A single glutamate stands out at this binding site: an acidic side chain on a helix that otherwise offers a binder mostly leucines, serines and a histidine. It belongs to a DNA-binding transcriptional regulator of the ArsR family from Bacillota, and the binder is a 65-residue helical minibinder.

Target sequence: MDTIEIIHAITEPTRFRLLQLLFEHHYCVRALSKKLEITESAVSQHMRILKKYQVVYGVKIGYQVHYRVDRHRLSSLLEGALHGILQYPSETEITRDCSCEFISECIRRDSKILEEQEYGK

Starting binder sequence: DSLRRLAKNSEQVGKLVRLAAMLAGESPEEVIRVLNAARSPRSFRELRRIVRAVLRRLRRRRRRQ

A model of the two together, with the target as the first chain:
Amino acid sequence: MDTIEIIHAITEPTRFRLLQLLFEHHYCVRALSKKLEITESAVSQHMRILKKYQVVYGVKIGYQVHYRVDRHRLSSLLEGALHGILQYPSETEITRDCSCEFISECIRRDSKILEEQEYGK
Amino acid sequence: DSLRRLAKNSEQVGKLVRLAAMLAGESPEEVIRVLNAARSPRSFRELRRIVRAVLRRLRRRRRRQ
């Protein structure tokens, strides 16, 4: 599986909130829908994505499926992702200088900051 | 290359750190407190330090399981 694709999937705003809710309790689609104030259809679509990457799993309780976080799988994914990020050289750290071709437009927007830099030089 | 772009996206890295802290049994408030302390101008260095600390705790937790 593509690590970047999985990272994007679990950091999407709605799916991130769903994961936070599922850390403490298992929930069915209806409960998640009520807690996040989104449709049950939207919850089901998000859960399908999270299940695809094996981050969550369903347990059938009666006629409803309750979802839980797969802690082992998620731990393994996060360990790999965070370790990979740390392996990047220090030159991947952001300098304070912007080098994009639109820097003049950005500077105009942040003229207050530039005044402070020029004065404090 | 894709990981390089991700490493530059502090919002996504912050979310990954929060999830890892929750798996390691850390309070989300403690993680937020540390992340807030890692603000500019040294925020990326501090964020990488936080990432290392969380990784060490996460690896410790996995061994117990």

The glutamate is Glu79. In the starting design, the binder's Arg59 and Arg62 both form salt bridges with it. Around it the surface is greasy: binder helix 2 lays Leu16, Leu19 and Leu23 against target residues such as Ile10, Phe16, Phe23 and Leu78, while helix 4 brings Leu55 and Leu58 to the Glu79 helix. Helix 1 covers target Ile4 and Ile7.

Every structure and every verdict on binding here is a computer prediction, not a laboratory measurement. Each mutant is built on the reference, meaning the best design so far, and becomes the new reference only if it is predicted to bind better.

## Mutant 1: F44D

This replacement sits at the start of binder helix 4. The predicted change in binding is an increase, so F44D is carried forward. Phe44 packs on target Ile94; Asp44 instead lies against Ser90, and the binder's Ala7 gains a contact with Ile85. A plausible inference is that a large aromatic ring gains little at this edge of the site.

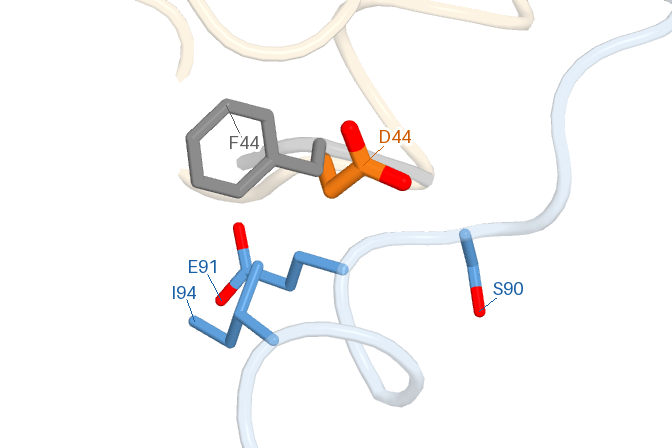
Close-up of F44D, with the old side chain in gray, the new one in orange and target residues Ser90, Glu91 and Ile94 in blue. Each close-up shows one of several predicted models, with close polar atoms joined by dashes; the description keeps to bonds found in a majority of the models.

## Mutant 2: K15F, L23V and R59H

Two replacements fall on helix 2 and one on helix 4. Against the target, the triple mutant is predicted to perform worse than the reference, which stays in place. Phe15 still packs on Thr11 and Phe16 but loses the hydrogen bond that Lys15 makes to the backbone of Thr11. Val23 keeps Phe23, Leu74 and Ser75 but no longer touches Arg71. His59 gives up both the salt bridge with Glu79 and the hydrogen bond to His83. The lost charge pairing may well matter, but the three effects cannot be separated here.

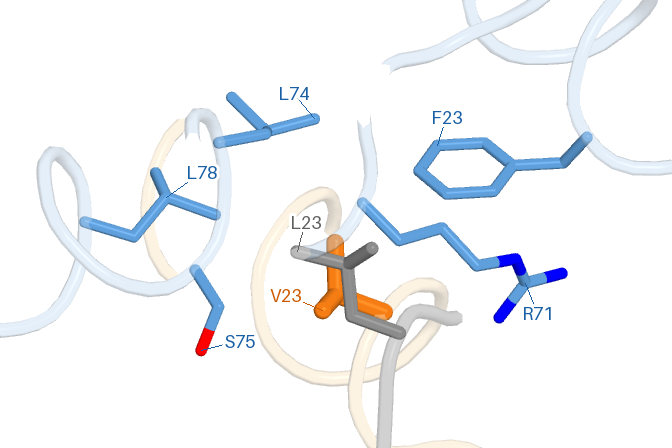
Close-up of L23V, with target residues Phe23, Arg71, Leu74, Ser75 and Leu78.

## Mutant 3: R48W

Position 48 lies on helix 4, facing the target's Ile85 to Tyr88 stretch. Relative to the reference, R48W is predicted to bind worse, and it is set aside. Arg48 hydrogen-bonds to the backbone of Ile85 and Tyr88 while packing on Leu86. Trp48 packs on Ile85 and Leu86 but makes neither hydrogen bond, and Ala7 loses its contact with Ile85. The likely inference is that extra aromatic surface does not repay the lost polar contacts.

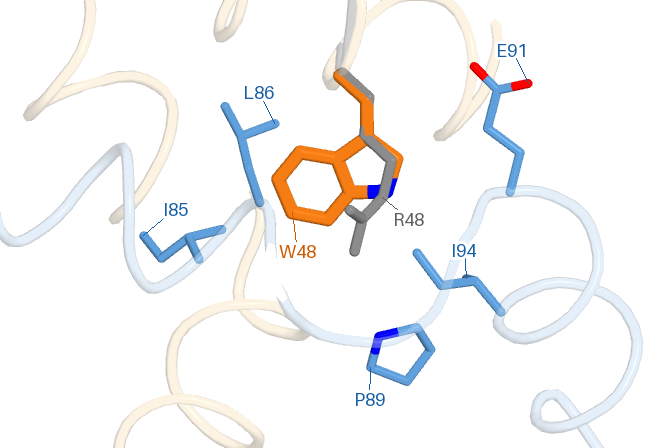
Close-up of R48W, with the old binder laid onto the new pose and target residues Ile85, Leu86, Pro89, Glu91 and Ile94.

## Mutant 4: L16M

Leu16 sits in the middle of helix 2, buried against the target. Engagement of the target by the L16M variant is predicted to persist about unchanged, so the reference stays. Leu16 packs on Ile7, Ile10, Thr11 and Leu78. Met16 keeps Ile7 and Leu78, drops the other two, and picks up Ala81, Leu82 and Ile85. Some neighboring contacts shift too: Leu3 gains Gly84, while Val13, Leu19 and Ala20 each lose one. Methionine is also long and nonpolar, which may be why the exchange comes out even.

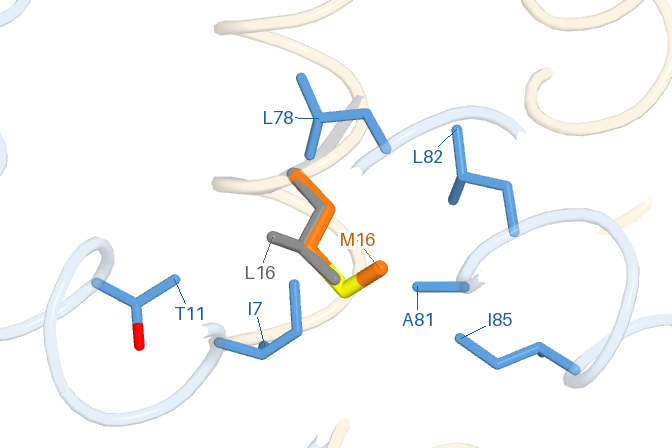
Close-up of L16M, with the old binder laid onto the new pose and target residues Ile7, Thr11, Leu78, Ala81, Leu82 and Ile85.

## Mutant 5: R4D, V51I and L55E

One replacement is on helix 1 and two are on helix 4. With all three in place, the binder is expected to bind the target less tightly, and the reference stays. Asp4 still packs on Tyr88, as Arg4 does, and Ile51 keeps Val51's contacts with Leu82 and Leu86. The sharpest change is at position 55. Leu55 packs on Glu79, Leu82 and His83; Glu55 hydrogen-bonds to His83 but places a negative charge close to Glu79. Repulsion there is a reasonable suspect, though no single replacement is isolated.

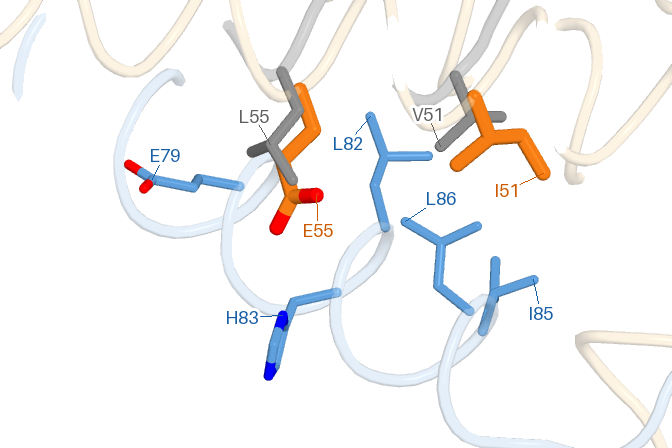
Close-up of V51I and L55E, with target residues Glu79, Leu82, His83, Ile85 and Leu86.

## Mutant 6: L6I, K8R and R48L

Here two helix 1 replacements join one on helix 4. The predicted change in binding is close to none, and the reference stays. Ile6 packs on Ile4, Ile7 and His8, where Leu6 touches Ile7 and Ile85. Arg8 forms a salt bridge with Glu91, a residue Lys8 does not steadily reach in the reference. Leu48, however, loses Arg48's hydrogen bonds to the backbone of Ile85 and Tyr88 and makes only a faint contact with Leu86. Gains and losses may cancel, but the combination cannot show which replacement does what.

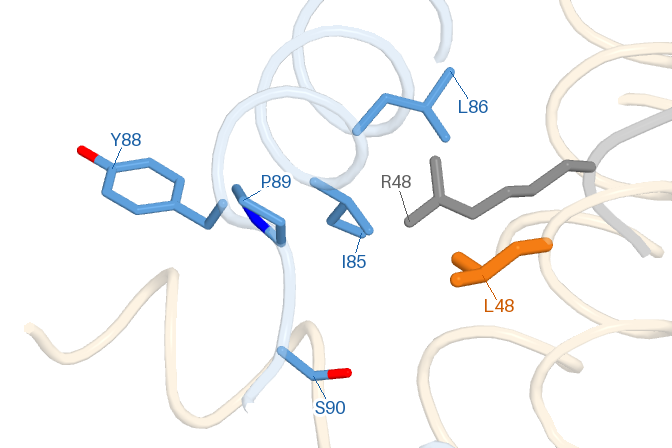
Close-up of R48L, with target residues Ile85, Leu86, Tyr88, Pro89 and Ser90.

## Mutant 7: L58S

Leu58 is on helix 4, facing the Glu79 helix. Against the target, the L58S form is predicted to perform worse than the reference, which is kept. Leu58 packs on Leu78 and Glu79; Ser58 has no steady target contact. The whole binder also shifts: Gln12 loses its hydrogen bond to Thr11, and Leu6 and Ala7 lose contacts, while Gln12, Leu23 and Leu35 find new ones. A short, polar serine probably cannot replace the greasy contact with Leu78.

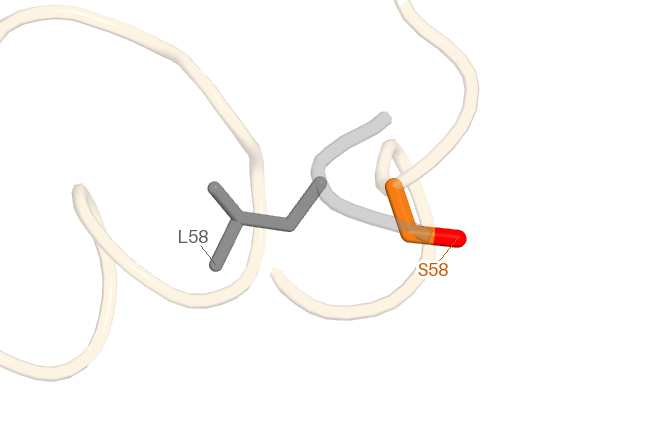
Close-up of L58S, with the old binder laid onto the new pose and no target residue close enough to be drawn.

## Mutant 8: A20V

Ala20 sits on helix 2, directly against target Leu78. Relative to the reference, A20V is predicted to bind far worse, and it is not carried forward. The model finds no arrangement of the two proteins it can trust, so there are no new contacts to compare. Valine is only slightly larger than alanine, but a plausible inference is that the helix lies too close to the target here to admit the extra bulk.

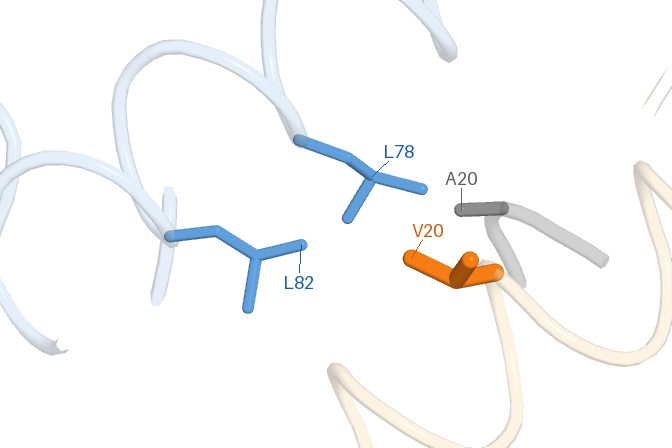
Close-up of A20V, with target residues Leu78 and Leu82.

## Mutant 9: L6I

This is the helix 1 replacement from mutant 6, now on its own. Engagement of the target by the L6I variant is predicted to intensify, and L6I joins F44D in the reference. Ile6 exchanges Leu6's contact with Ile85 for Ile4 and His8, and keeps Ile7. Nearby, Leu3 gains Gly84 and Lys8 now forms a salt bridge with Glu91, while Ala20 loses Leu78. Leucine and isoleucine are similarly greasy, so the difference probably lies in shape. The level result of mutant 6 also suggests that K8R, R48L or both offset this gain.

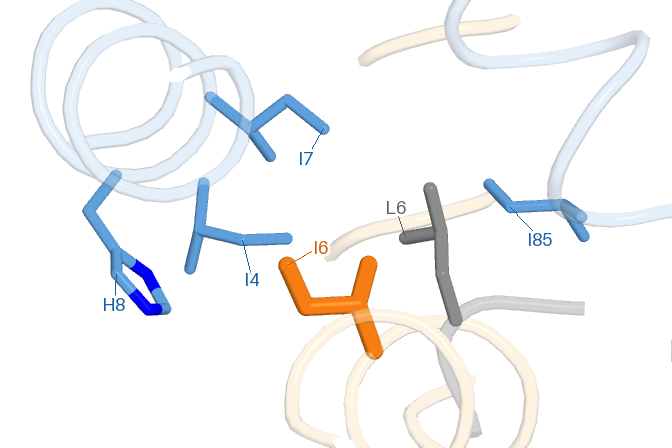
Close-up of L6I, with target residues Ile4, Ile7, His8 and Ile85.

## Mutant 10: S10R

Ser10 is at the start of helix 2. Following S10R, the binder is expected to bind the target about as tightly as the reference, which stays. Neither Ser10 nor Arg10 makes a steady contact with the target. An added positive charge that meets no partner would be expected to change little.

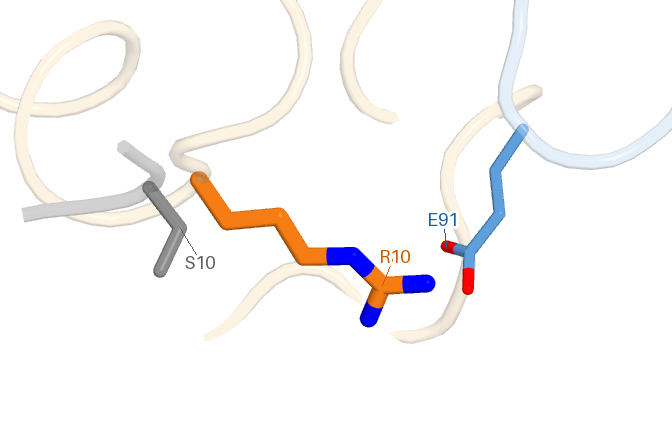
Close-up of S10R, with target residue Glu91.

## Mutant 11: L16V

This replacement returns to the buried position 16 on helix 2. The predicted change in binding is a decrease, and the reference stays. Leu16 packs on Ile7, Ile10, Thr11 and Leu78; Val16 touches only Leu82. Ala20 regains Leu78, but Lys8 loses its salt bridge with Glu91 and Arg59 its hydrogen bond to His83. Valine is shorter than leucine or methionine, so it probably cannot fill the same space.

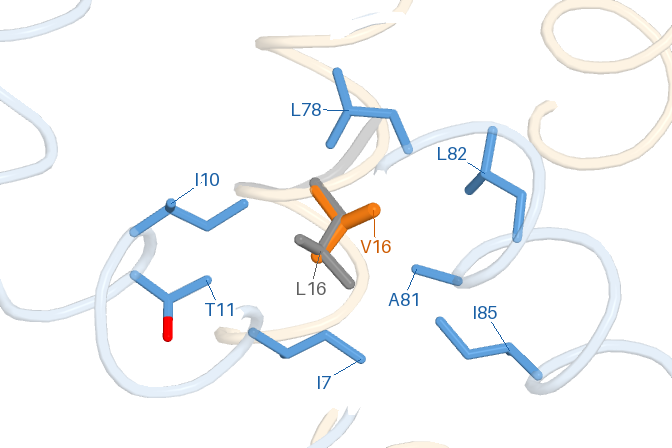
Close-up of L16V, with target residues Ile7, Ile10, Thr11, Leu78, Ala81, Leu82 and Ile85.

## Mutant 12: R42S, D44F and L58I

One replacement is in the loop before helix 4, and two are on the helix itself, with D44F restoring the original phenylalanine. Against the target, this form is predicted to perform far worse than the reference, which stays. Position 42 has no steady contact before or after. Asp44 hydrogen-bonds to Ser90, whereas Phe44 makes only a slight contact with Glu91. Ile58 packs on Glu79 instead of Leu78. Leu55 and Arg59 both lose His83. Moving a greasy side chain from a leucine to a glutamate looks unfavorable, but the share owed to each replacement is unknown.

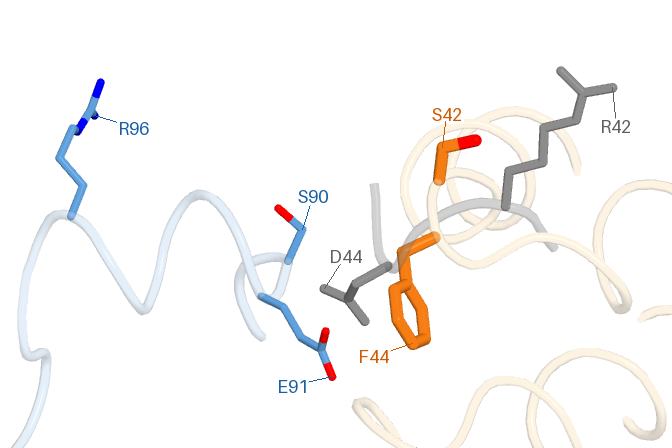
Close-up of R42S and D44F, with target residues Ser90, Glu91 and Arg96.

## Mutant 13: R45Q

Arg45 lies near the start of helix 4. Relative to the reference, R45Q is predicted to bind about the same, and the reference stays. Neither arginine nor glutamine makes a steady contact here; the only change is that Leu58 now also packs on Glu79. The side chain at 45 seems to matter little to the interface.

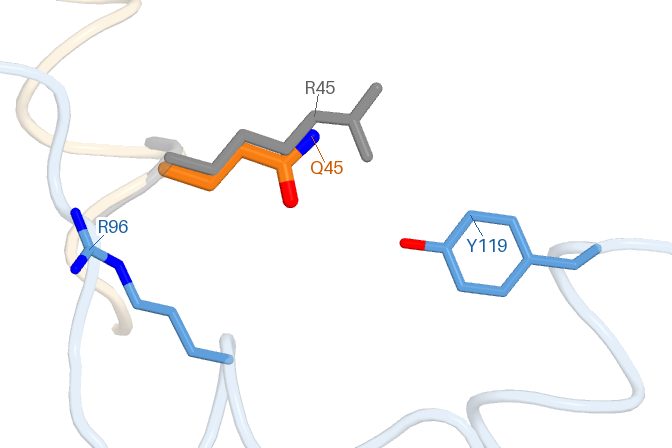
Close-up of R45Q, with target residues Arg96 and Tyr119.

## Mutant 14: D44A

This replacement trims position 44 down to a methyl group. Engagement of the target by the D44A variant is predicted to persist much as before, and the reference stays. Asp44's hydrogen bond to Ser90 disappears and Ala44 touches nothing steadily, though Leu58 gains Glu79. The Ser90 contact therefore seems to add little, which suggests that F44D helped mainly by removing the phenylalanine.

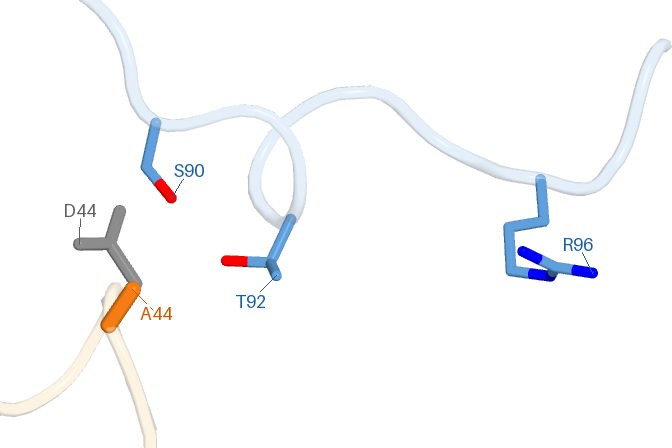
Close-up of D44A, with target residues Ser90, Thr92 and Arg96.

## Mutant 15: R4D, K8I and R59N

Two helix 1 replacements and one on helix 4 each remove a positive charge. Together they are expected to make the binder hold the target less tightly, and the reference stays. Asp4 leaves Tyr88 for a marginal contact with Ile4. Ile8 packs on Ile7 but gives up the salt bridge with Glu91. Asn59 loses both the salt bridge with Glu79 and the hydrogen bond to His83. Ser2 and Leu3 also lose contacts. Losing two charge pairs with target glutamates is a likely cause, although the replacements are not separated.

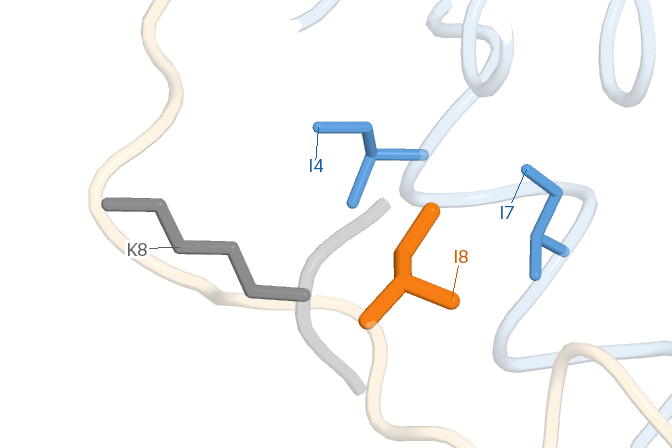
Close-up of K8I, with the old binder laid onto the new pose and target residues Ile4 and Ile7.

## Mutant 16: M22P

Met22 is near the end of helix 2. The predicted change in binding is an increase, and M22P enters the reference. Met22 packs on Gln20 and Phe23. Pro22 keeps Phe23, drops Gln20, and its backbone hydrogen-bonds to Arg71; Ala7 also gains Tyr88. A compact nonpolar side chain still suits Phe23, and the new polar contact may supply the rest.

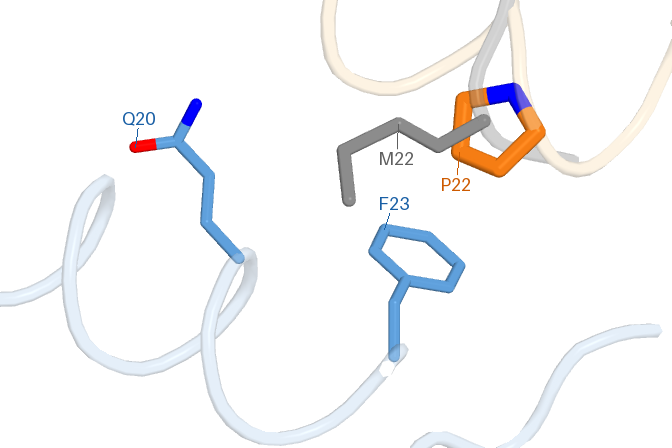
Close-up of M22P, with target residues Gln20 and Phe23.

## Mutant 17: R5E, A53D and R62M

One replacement is on helix 1 and two are on helix 4. Against the target, this form is predicted to perform better than the reference, and all three are carried forward. Positions 5 and 53 have no steady target contact before or after. Arg62 packs on Ser76 and forms a salt bridge with Glu79; Met62 gives up the salt bridge but packs on Ser75, Ser76 and Glu79, and Leu58 gains Ser75. Wider packing may help, but the contacts do not show how much each replacement contributes.

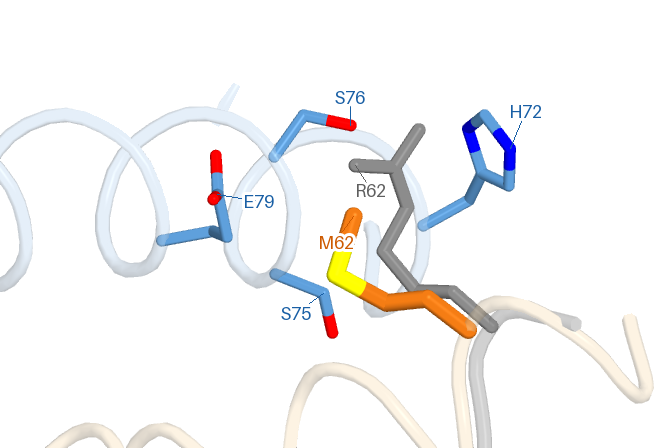
Close-up of R62M, with target residues His72, Ser75, Ser76 and Glu79.

## The final design

The overall best design is mutant 17, which carries R5E, L6I, M22P, F44D, A53D and R62M. It is predicted to bind far better than the starting design, and the model is confident in its interface.

Final binder sequence: DSLREIAKNSEQVGKLVRLAAPLAGESPEEVIRVLNAARSPRSDRELRRIVRDVLRRLRRRMRRQ

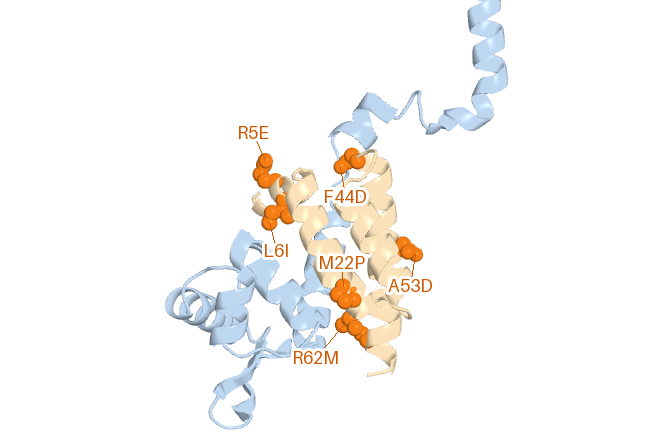
The whole final complex, with the target in pale blue, the binder in pale orange and the side chains that differ from the start as orange spheres.

## What this target wants from a binder

The predictions favor a greasy core on helix 2. Position 16 needs a long nonpolar side chain: leucine and methionine are predicted to serve about equally, while valine falls short. Position 20 should stay small, since even valine is predicted to be very costly. Proline is favored at 22, beside Phe23 and Arg71.

On helix 1, isoleucine is preferred over leucine at position 6, against Ile4 and Ile7. Lysine at 8 can pair with Glu91, though its value is never tested alone.

On helix 4, leucine at 58 is favored over serine; isoleucine appears only in a poor combination. Arginine at 48 is favored over tryptophan, probably for its hydrogen bonds to the target's backbone. Arginine at 59 answers Glu79 and His83, and both mutants that lose it are predicted to fare worse, always alongside other changes. A negative charge at 55, close to Glu79, is best avoided on the same cautious terms. Methionine at 62 is acceptable in the best design, but its own effect is unresolved.

Position 44 is predicted to do better without phenylalanine; aspartate and alanine are about equal there. Positions 10 and 45 are predicted to tolerate the changes tried, so they are better places to adjust other properties than to seek a gain at the interface.